User: The target is a DNA methylase from Pseudomonas.

Target sequence: MPPKHRPLPAWHKQRARELRTTATDAEVRLWYCLRSGRLGGLKFRRQHPLPPYILDFYCEAAKLAVELDGSQHGGEDDAARTLDLEREGIMVLRFWNDQALKETEAVLQEIYRVASERIALLTL

Starting binder: MLELMRQILQLYKSGKIRDSVFAHAMRTRFGFPEPANIPLPEGFENMSPSEKKRYMDRKTAEVHAKEAEKILKENQ

Co-folded model of the target and the binder:
Amino acid sequence: MPPKHRPLPAWHKQRARELRTTATDAEVRLWYCLRSGRLGGLKFRRQHPLPPYILDFYCEAAKLAVELDGSQHGGEDDAARTLDLEREGIMVLRFWNDQALKETEAVLQEIYRVASERIALLTL
Amino acid sequence: MLELMRQILQLYKSGKIRDSVFAHAMRTRFGFPEPANIPLPEGFENMSPSEKKRYMDRKTAEVHAKEAEKILKENQ
Repeated sequence: MPPKHRPLPAWHKQRARELRTTATDAEVRLWYCLRSGRLGGLKFRRQHPLPPYILDFYCEAAKLAVELDGSQHGGEDDAARTLDLEREGIMVLRFWNDQALKETEAVLQEIYRVASERIALLTL
Repeated sequence: MLELMRQILQLYKSGKIRDSVFAHAMRTRFGFPEPANIPLPEGFENMSPSEKKRYMDRKTAEVHAKEAEKILKENQ
């Protein structure tokens, strides 16, 4: 017979810490790969302000925002955010945190291809 | 305006830009609307979010490419 209340404070704190740690690890891993032009010379910025938003990673040359799941919201406003960015000519590419950690090379290949295609299109 | 559309269509048809990049460009640069009547395949609701997006991008790109071809032909 389970008790009426679980030891929720400790259990919730541990779960919240685990979720935050995964998101932080994914952001750090991806930034390490993107910083200083390491991905094919592409210039990315981290935490790029575009009010009212802050973009996880942004490449101006490709007008490409790369965002990790759970980095800015609970997914409630993803559609509105995407539409607002599209009005600015910005394309949004999203990945799950565990994709960025477990499939880093595939994520980087996708970012590189999309950015390269965007640059080719934008320089017309 | 029509020359830019032709150039973007050529990038798409030659395989130099993918469905999602093409669809985004047609929407943001030329105001192409999201297609209203894309038939959903059986089992669509069980597809992963990435599979759903890939399917919708492909169908959107196909519709946009046909409309772009029509516009360009009519304005030759």

Model: All structures and binding outcomes here are predictions, with no experiment behind them.

User: The starting binder is the template, meaning the best design so far. What does R27Q/R29I do to it?

Model: Predicted affinity is much lower. In the binder's second helix, Arg27 forms a salt bridge with the target's Glu86, and Arg29 lies against the target's Leu121. Glutamine has no charge to sustain that bridge, but the variant cannot be placed reliably, and either swap could be responsible.

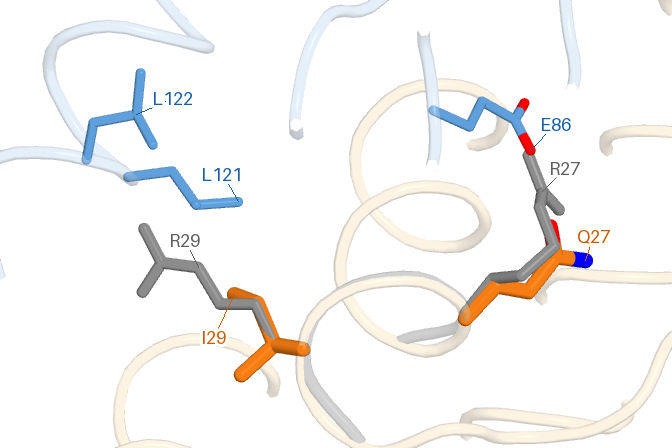
R27Q/R29I laid onto the template's pose near Glu86, Leu121 and Leu122, with old side chains gray, new ones orange and target residues blue. Throughout, dashed lines are the polar contacts of just the one model drawn; a bond that most other predictions lack is treated as absent in the text.

User: What about I8T/R27E?

Model: The calculation disfavors it. In the binder's first helix, Thr8 still meets the target's Leu121, though it is smaller and more polar than isoleucine. Glu27 gives up the salt bridge and holds no lasting contact, plausibly because it shares the charge of the target's Glu86.

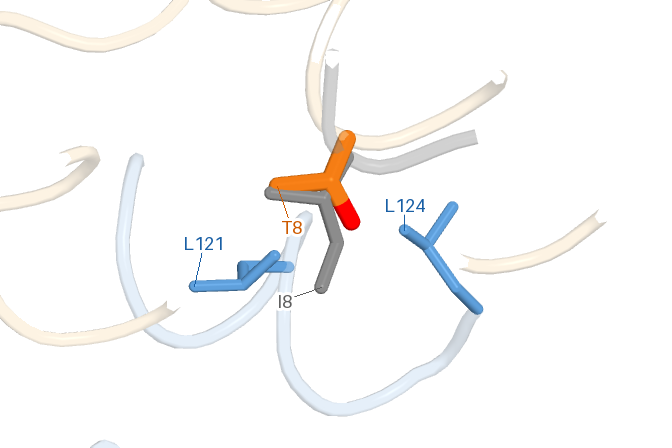
I8T beside the target's Leu121 and Leu124.

User: And L11N/R29E?

Model: Predicted affinity is far lower. The binder's Leu11 rests on the target's Leu121 and Leu124, a greasy surface that should suit asparagine poorly. Position 29 also reverses its charge, and without a dependable pose the cause stays open.

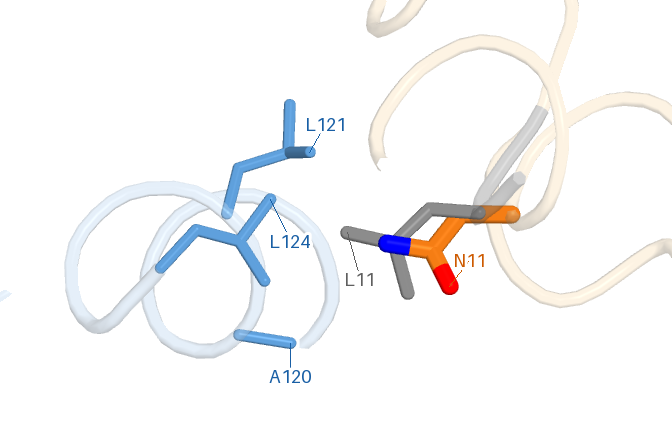
L11N with the target's Ala120, Leu121 and Leu124.

User: How does L11I/H24Y fare?

Model: It is disfavored by the calculation. In the template's second helix, His24 touches the target's Glu86 and Met91 and hydrogen-bonds to its Arg118. Tyrosine is bulkier, while isoleucine alters the shape offered to the target's leucines. Either might spoil the fit, but the variant's placement is uncertain.

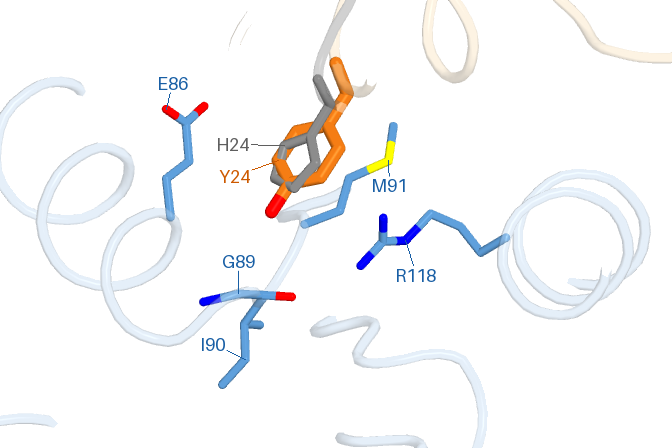
H24Y among the target's Glu86, Gly89, Ile90, Met91 and Arg118.

User: What happens with I17V/R27Q?

Model: Predicted affinity comes out much lower, and no trustworthy pose emerges. Ile17, in the binder loop between the first two helices, leans on the target's Glu117, and valine has one carbon fewer to offer. The charge at binder position 27 is also removed again, so the swaps cannot be judged separately.

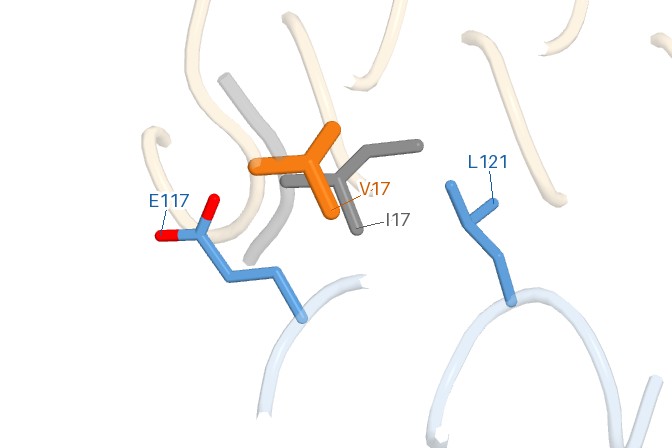
I17V near the target's Glu117 and Leu121.

User: What does R18S do in that loop?

Model: Predicted affinity is higher, and this becomes the template. The binder's Arg18 makes salt bridges with the target's Glu110 and Glu117 and touches Val114, but sits close to the positive Arg113. Ser18 instead hydrogen-bonds to Arg113 and Glu117, keeping the backbone hydrogen bond to Glu117. On this patch of mixed charge, relieving repulsion and adding short hydrogen bonds seems to outweigh the lost bridges.

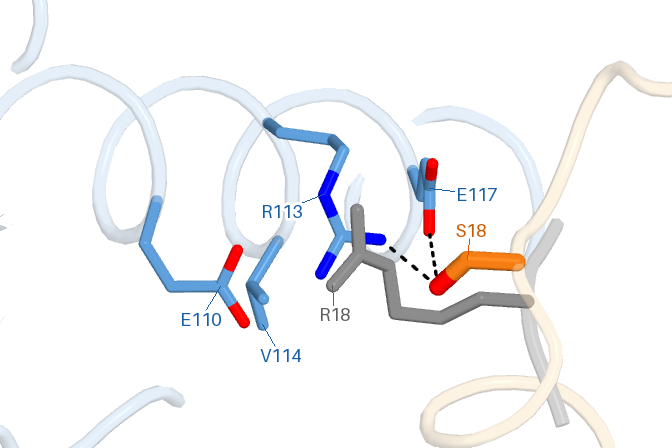
R18S with the target's Glu110, Arg113, Val114 and Glu117.

User: With Ser18 in place, how about H24F/S50R?

Model: The calculation strongly favors it, so both swaps join the template. The binder's His24 by now touches only the target's Glu86 and Met91, whereas Phe24 also spreads over Gly89, Ile90 and Arg118. Arg50, in the binder's third helix, grazes the target's Gln99 where serine had no regular contact, and the binder's Thr28 lets go of Glu86. Broader packing by a nonpolar ring is the likelier explanation, though neither swap is tested alone.

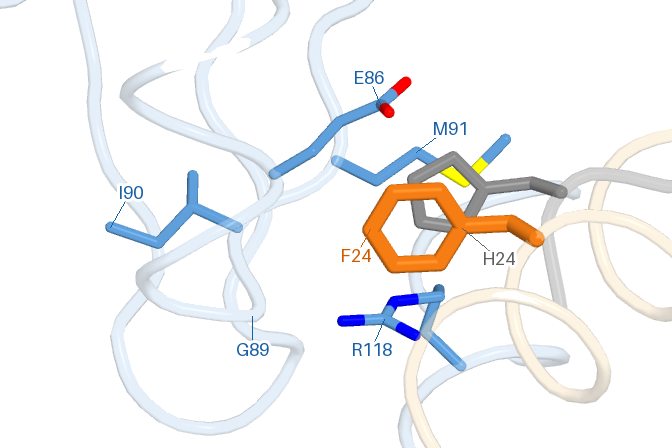
H24F against the target's Glu86, Gly89, Ile90, Met91 and Arg118.

User: What is the effect of Q7K on this template?

Model: Predicted affinity is essentially unchanged, so Gln7 stays. Both side chains reach from the binder's first helix to the target's Leu124, probably through their carbon stems, which would make the tip matter little.

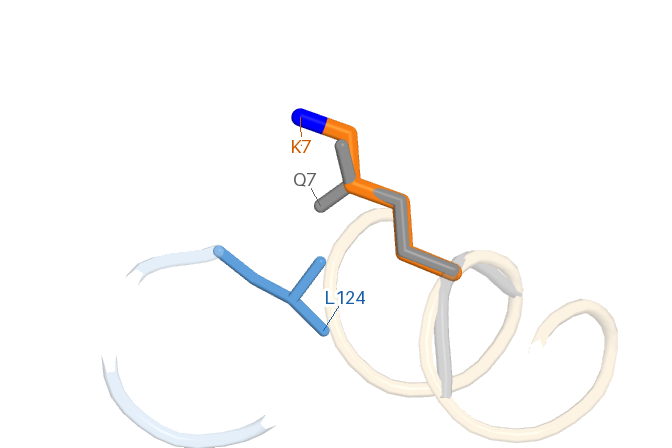
Q7K next to the target's Leu124.

User: And I8W, one residue along?

Model: This swap is heavily disfavored by the calculation. The binder's Ile8 sits against the target's Leu121, and with tryptophan there is no reliable bound arrangement. As the only change, it shows that the position is sensitive, perhaps because a double ring cannot fit there.

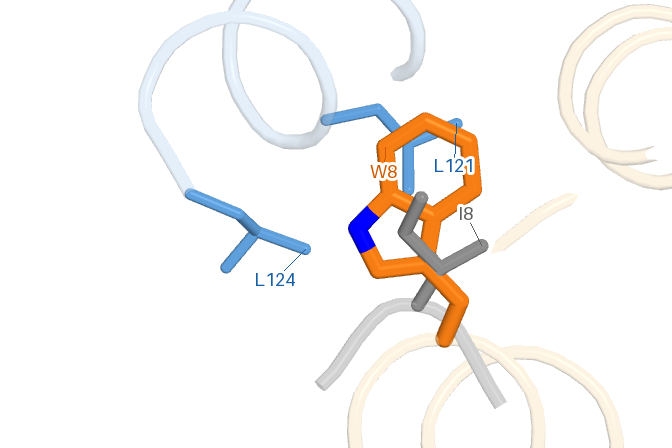
I8W near the target's Leu121 and Leu124.

User: How does I8L/F24L compare?

Model: Its predicted affinity is far lower. Both positions stay hydrophobic, but leucine branches differently from the binder's Ile8 and lacks the flat face that Phe24 lays across the target around Met91. Shape may therefore matter, although the pose is too uncertain to show which contact suffers.

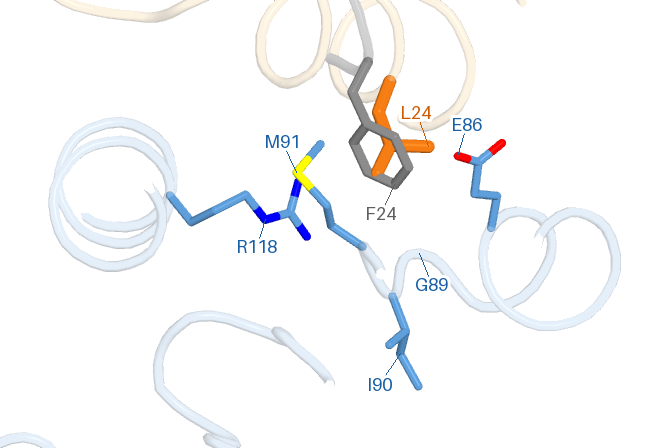
F24L with the target's Glu86, Gly89, Ile90, Met91 and Arg118.

User: What if the pair is F24L/R50K?

Model: Predicted affinity is lower. The binder's Leu24 keeps the target's Glu86 and Met91 but misses Gly89, Ile90 and Arg118, and Lys50 loses arginine's faint touch on the target's Gln99. The smaller footprint at position 24 is the probable cause. The steeper fall in the previous trial hints that I8L carries a cost of its own.

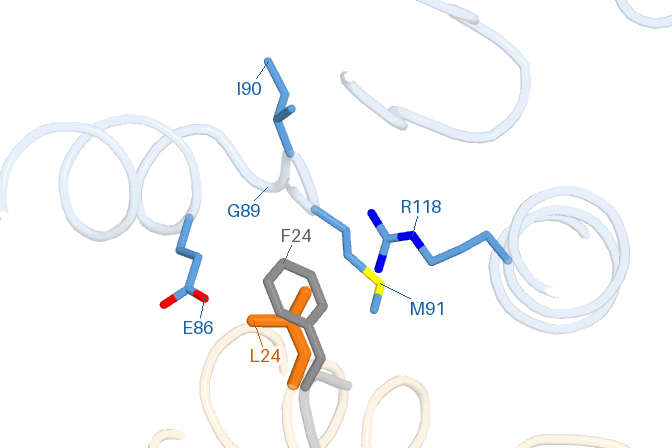
F24L, from the F24L/R50K variant, beside the target's Glu86, Gly89, Ile90, Met91 and Arg118.

User: What comes of S20R/L40K?

Model: The calculation is indifferent, and the template stands. In the binder's second helix, Ser20 only brushes the target's Met91, while Arg20 settles against it, and the binder's Thr28 regains the target's Glu86. Binder loop position 40 stays out of regular contact either way. The contacts don't explain why the added packing brings no gain.

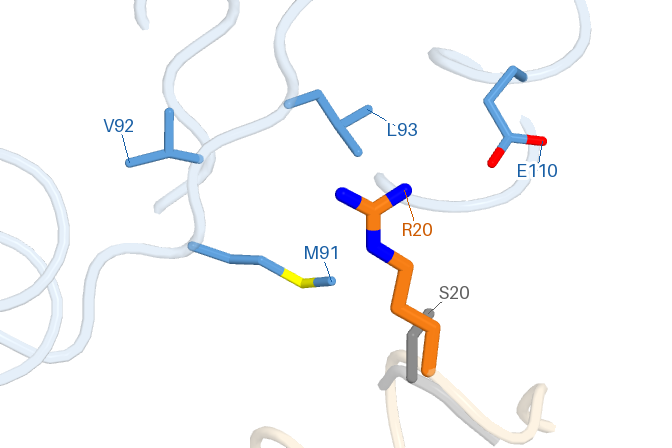
S20R near the target's Met91, Val92, Leu93 and Glu110.

User: And Q7W/R29F?

Model: Predicted affinity is much lower, with no dependable pose. The binder's Gln7 meets the target's Leu124, and its Arg29 now just skims Leu121 and Leu122. Aromatic rings might seem suited to leucines, but one or both may be too bulky or rigid here.

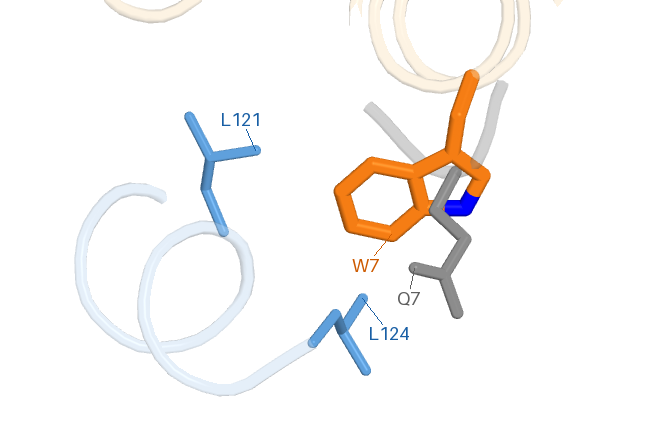
Q7W with the target's Leu121 and Leu124.

User: Where does I8M/F24Y land?

Model: The calculation disfavors it by a wide margin. The binder's Met8 still rests on the target's Leu121. Tyr24 retains the target's Glu86, Met91 and Arg118, but trades packing on Gly89 and Ile90 for a hydrogen bond to the Ile90 backbone. The hydroxyl may push the ring out of place, though methionine's flexibility could also contribute.

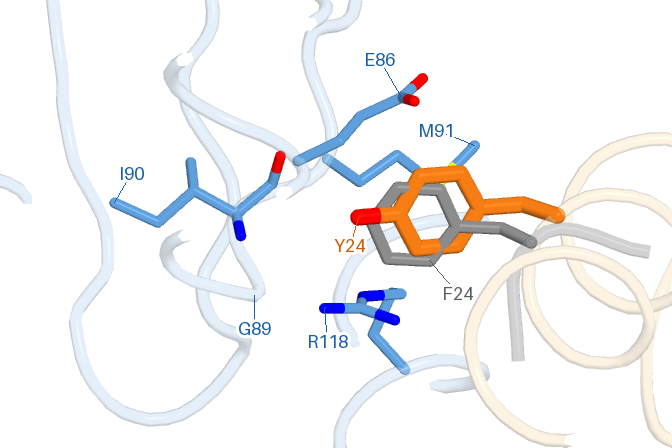
F24Y among the target's Glu86, Gly89, Ile90, Met91 and Arg118.

User: What does R29K do by itself?

Model: Predicted affinity stays about level, so Arg29 is kept. The binder's Lys29 lies against the target's Leu121, where arginine only skims Leu121 and Leu122. A long, flexible, positive side chain seems enough, and the closer contact brings no clear benefit.

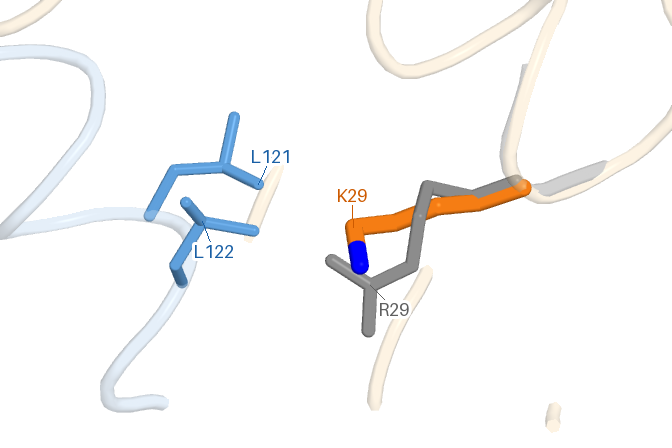
R29K beside the target's Leu121 and Leu122.

User: How about F24Y/R27N?

Model: This pair is strongly disfavored by the calculation. The binder's Tyr24 again hydrogen-bonds to the target's Ile90 backbone, but now packs only against Met91 and Arg118. Short, neutral Asn27 hardly reaches the target's Glu86, so the salt bridge is gone, and the binder's Val21 slips off Arg118. These neighboring losses plausibly add up.

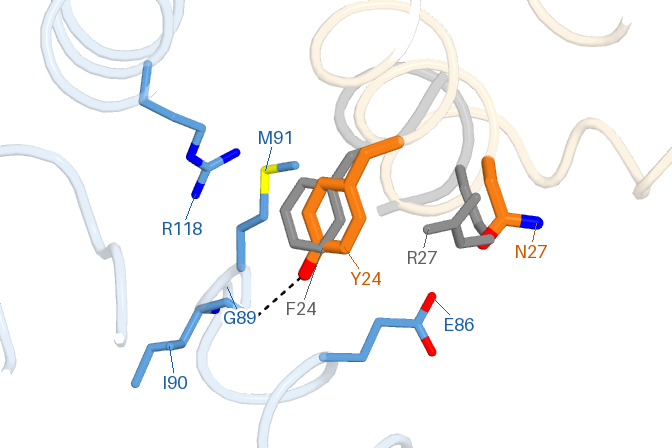
F24Y/R27N with the target's Glu86, Gly89, Ile90, Met91 and Arg118.

User: And S20R/E34N?

Model: Predicted affinity is about the same, and the template is retained. The binder's Arg20 again lies on the target's Met91, this time adding a hydrogen bond to the backbone of the target's Val92. Binder loop position 34 has no persistent contact before or after. The new bond may merely offset the cost of pinning down a flexible side chain.

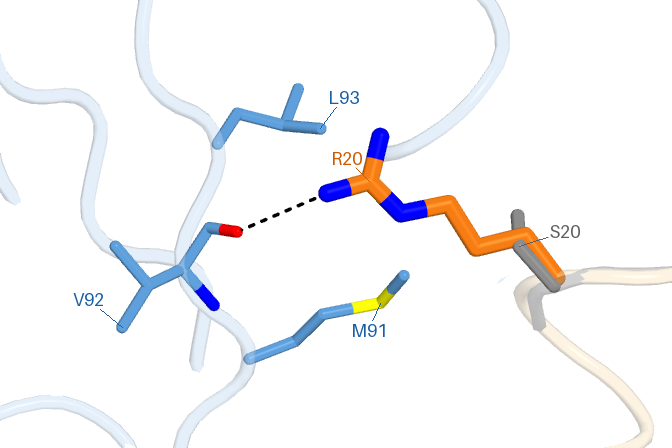
S20R near the target's Met91, Val92 and Leu93.

User: Which design is best overall?

Model: It is the template carrying R18S/H24F/S50R. Its predicted affinity is much higher than the starting binder's, and its interface is modelled with confidence.

Final binder: MLELMRQILQLYKSGKISDSVFAFAMRTRFGFPEPANIPLPEGFENMSPREKKRYMDRKTAEVHAKEAEKILKENQ

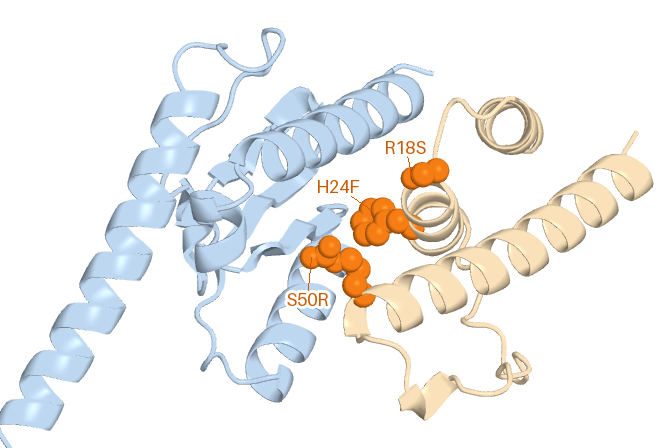
The whole final complex, with the target pale blue, the binder pale orange and side chains that differ from the start as orange spheres.

User: What does this target want from a binder?

Model: The predictions favor closely fitted nonpolar packing supported by well-placed polar contacts. The target's Leu121 and Leu124 are covered by the binder's Leu4, Gln7, Ile8, Leu11 and Ala25. Isoleucine at position 8 and leucine at 11 are best kept, since every variant changing them is disfavored, though only I8W is tested alone.

Over the target's Gly89, Ile90, Met91 and Arg118, the predictions favor a flat, nonpolar phenylalanine at binder position 24, with Val21 packing alongside. Designs with histidine, leucine or tyrosine there fare worse, always alongside a second difference. The target's Glu86 appears to want a long, positive partner such as the binder's Arg27. Between the target's Arg113 and Glu117, a small hydrogen-bonding serine at binder position 18 is preferred to arginine, with Ile17 resting on Glu117.

The binder's edges allow some freedom: lysine at 7 or 29 and arginine at 20 leave predicted affinity about where it is, and the worth of Arg50 alone is unresolved. The calculations argue against large rings facing the target's leucines, removing the charge opposite its Glu86, and placing a positive charge beside its Arg113.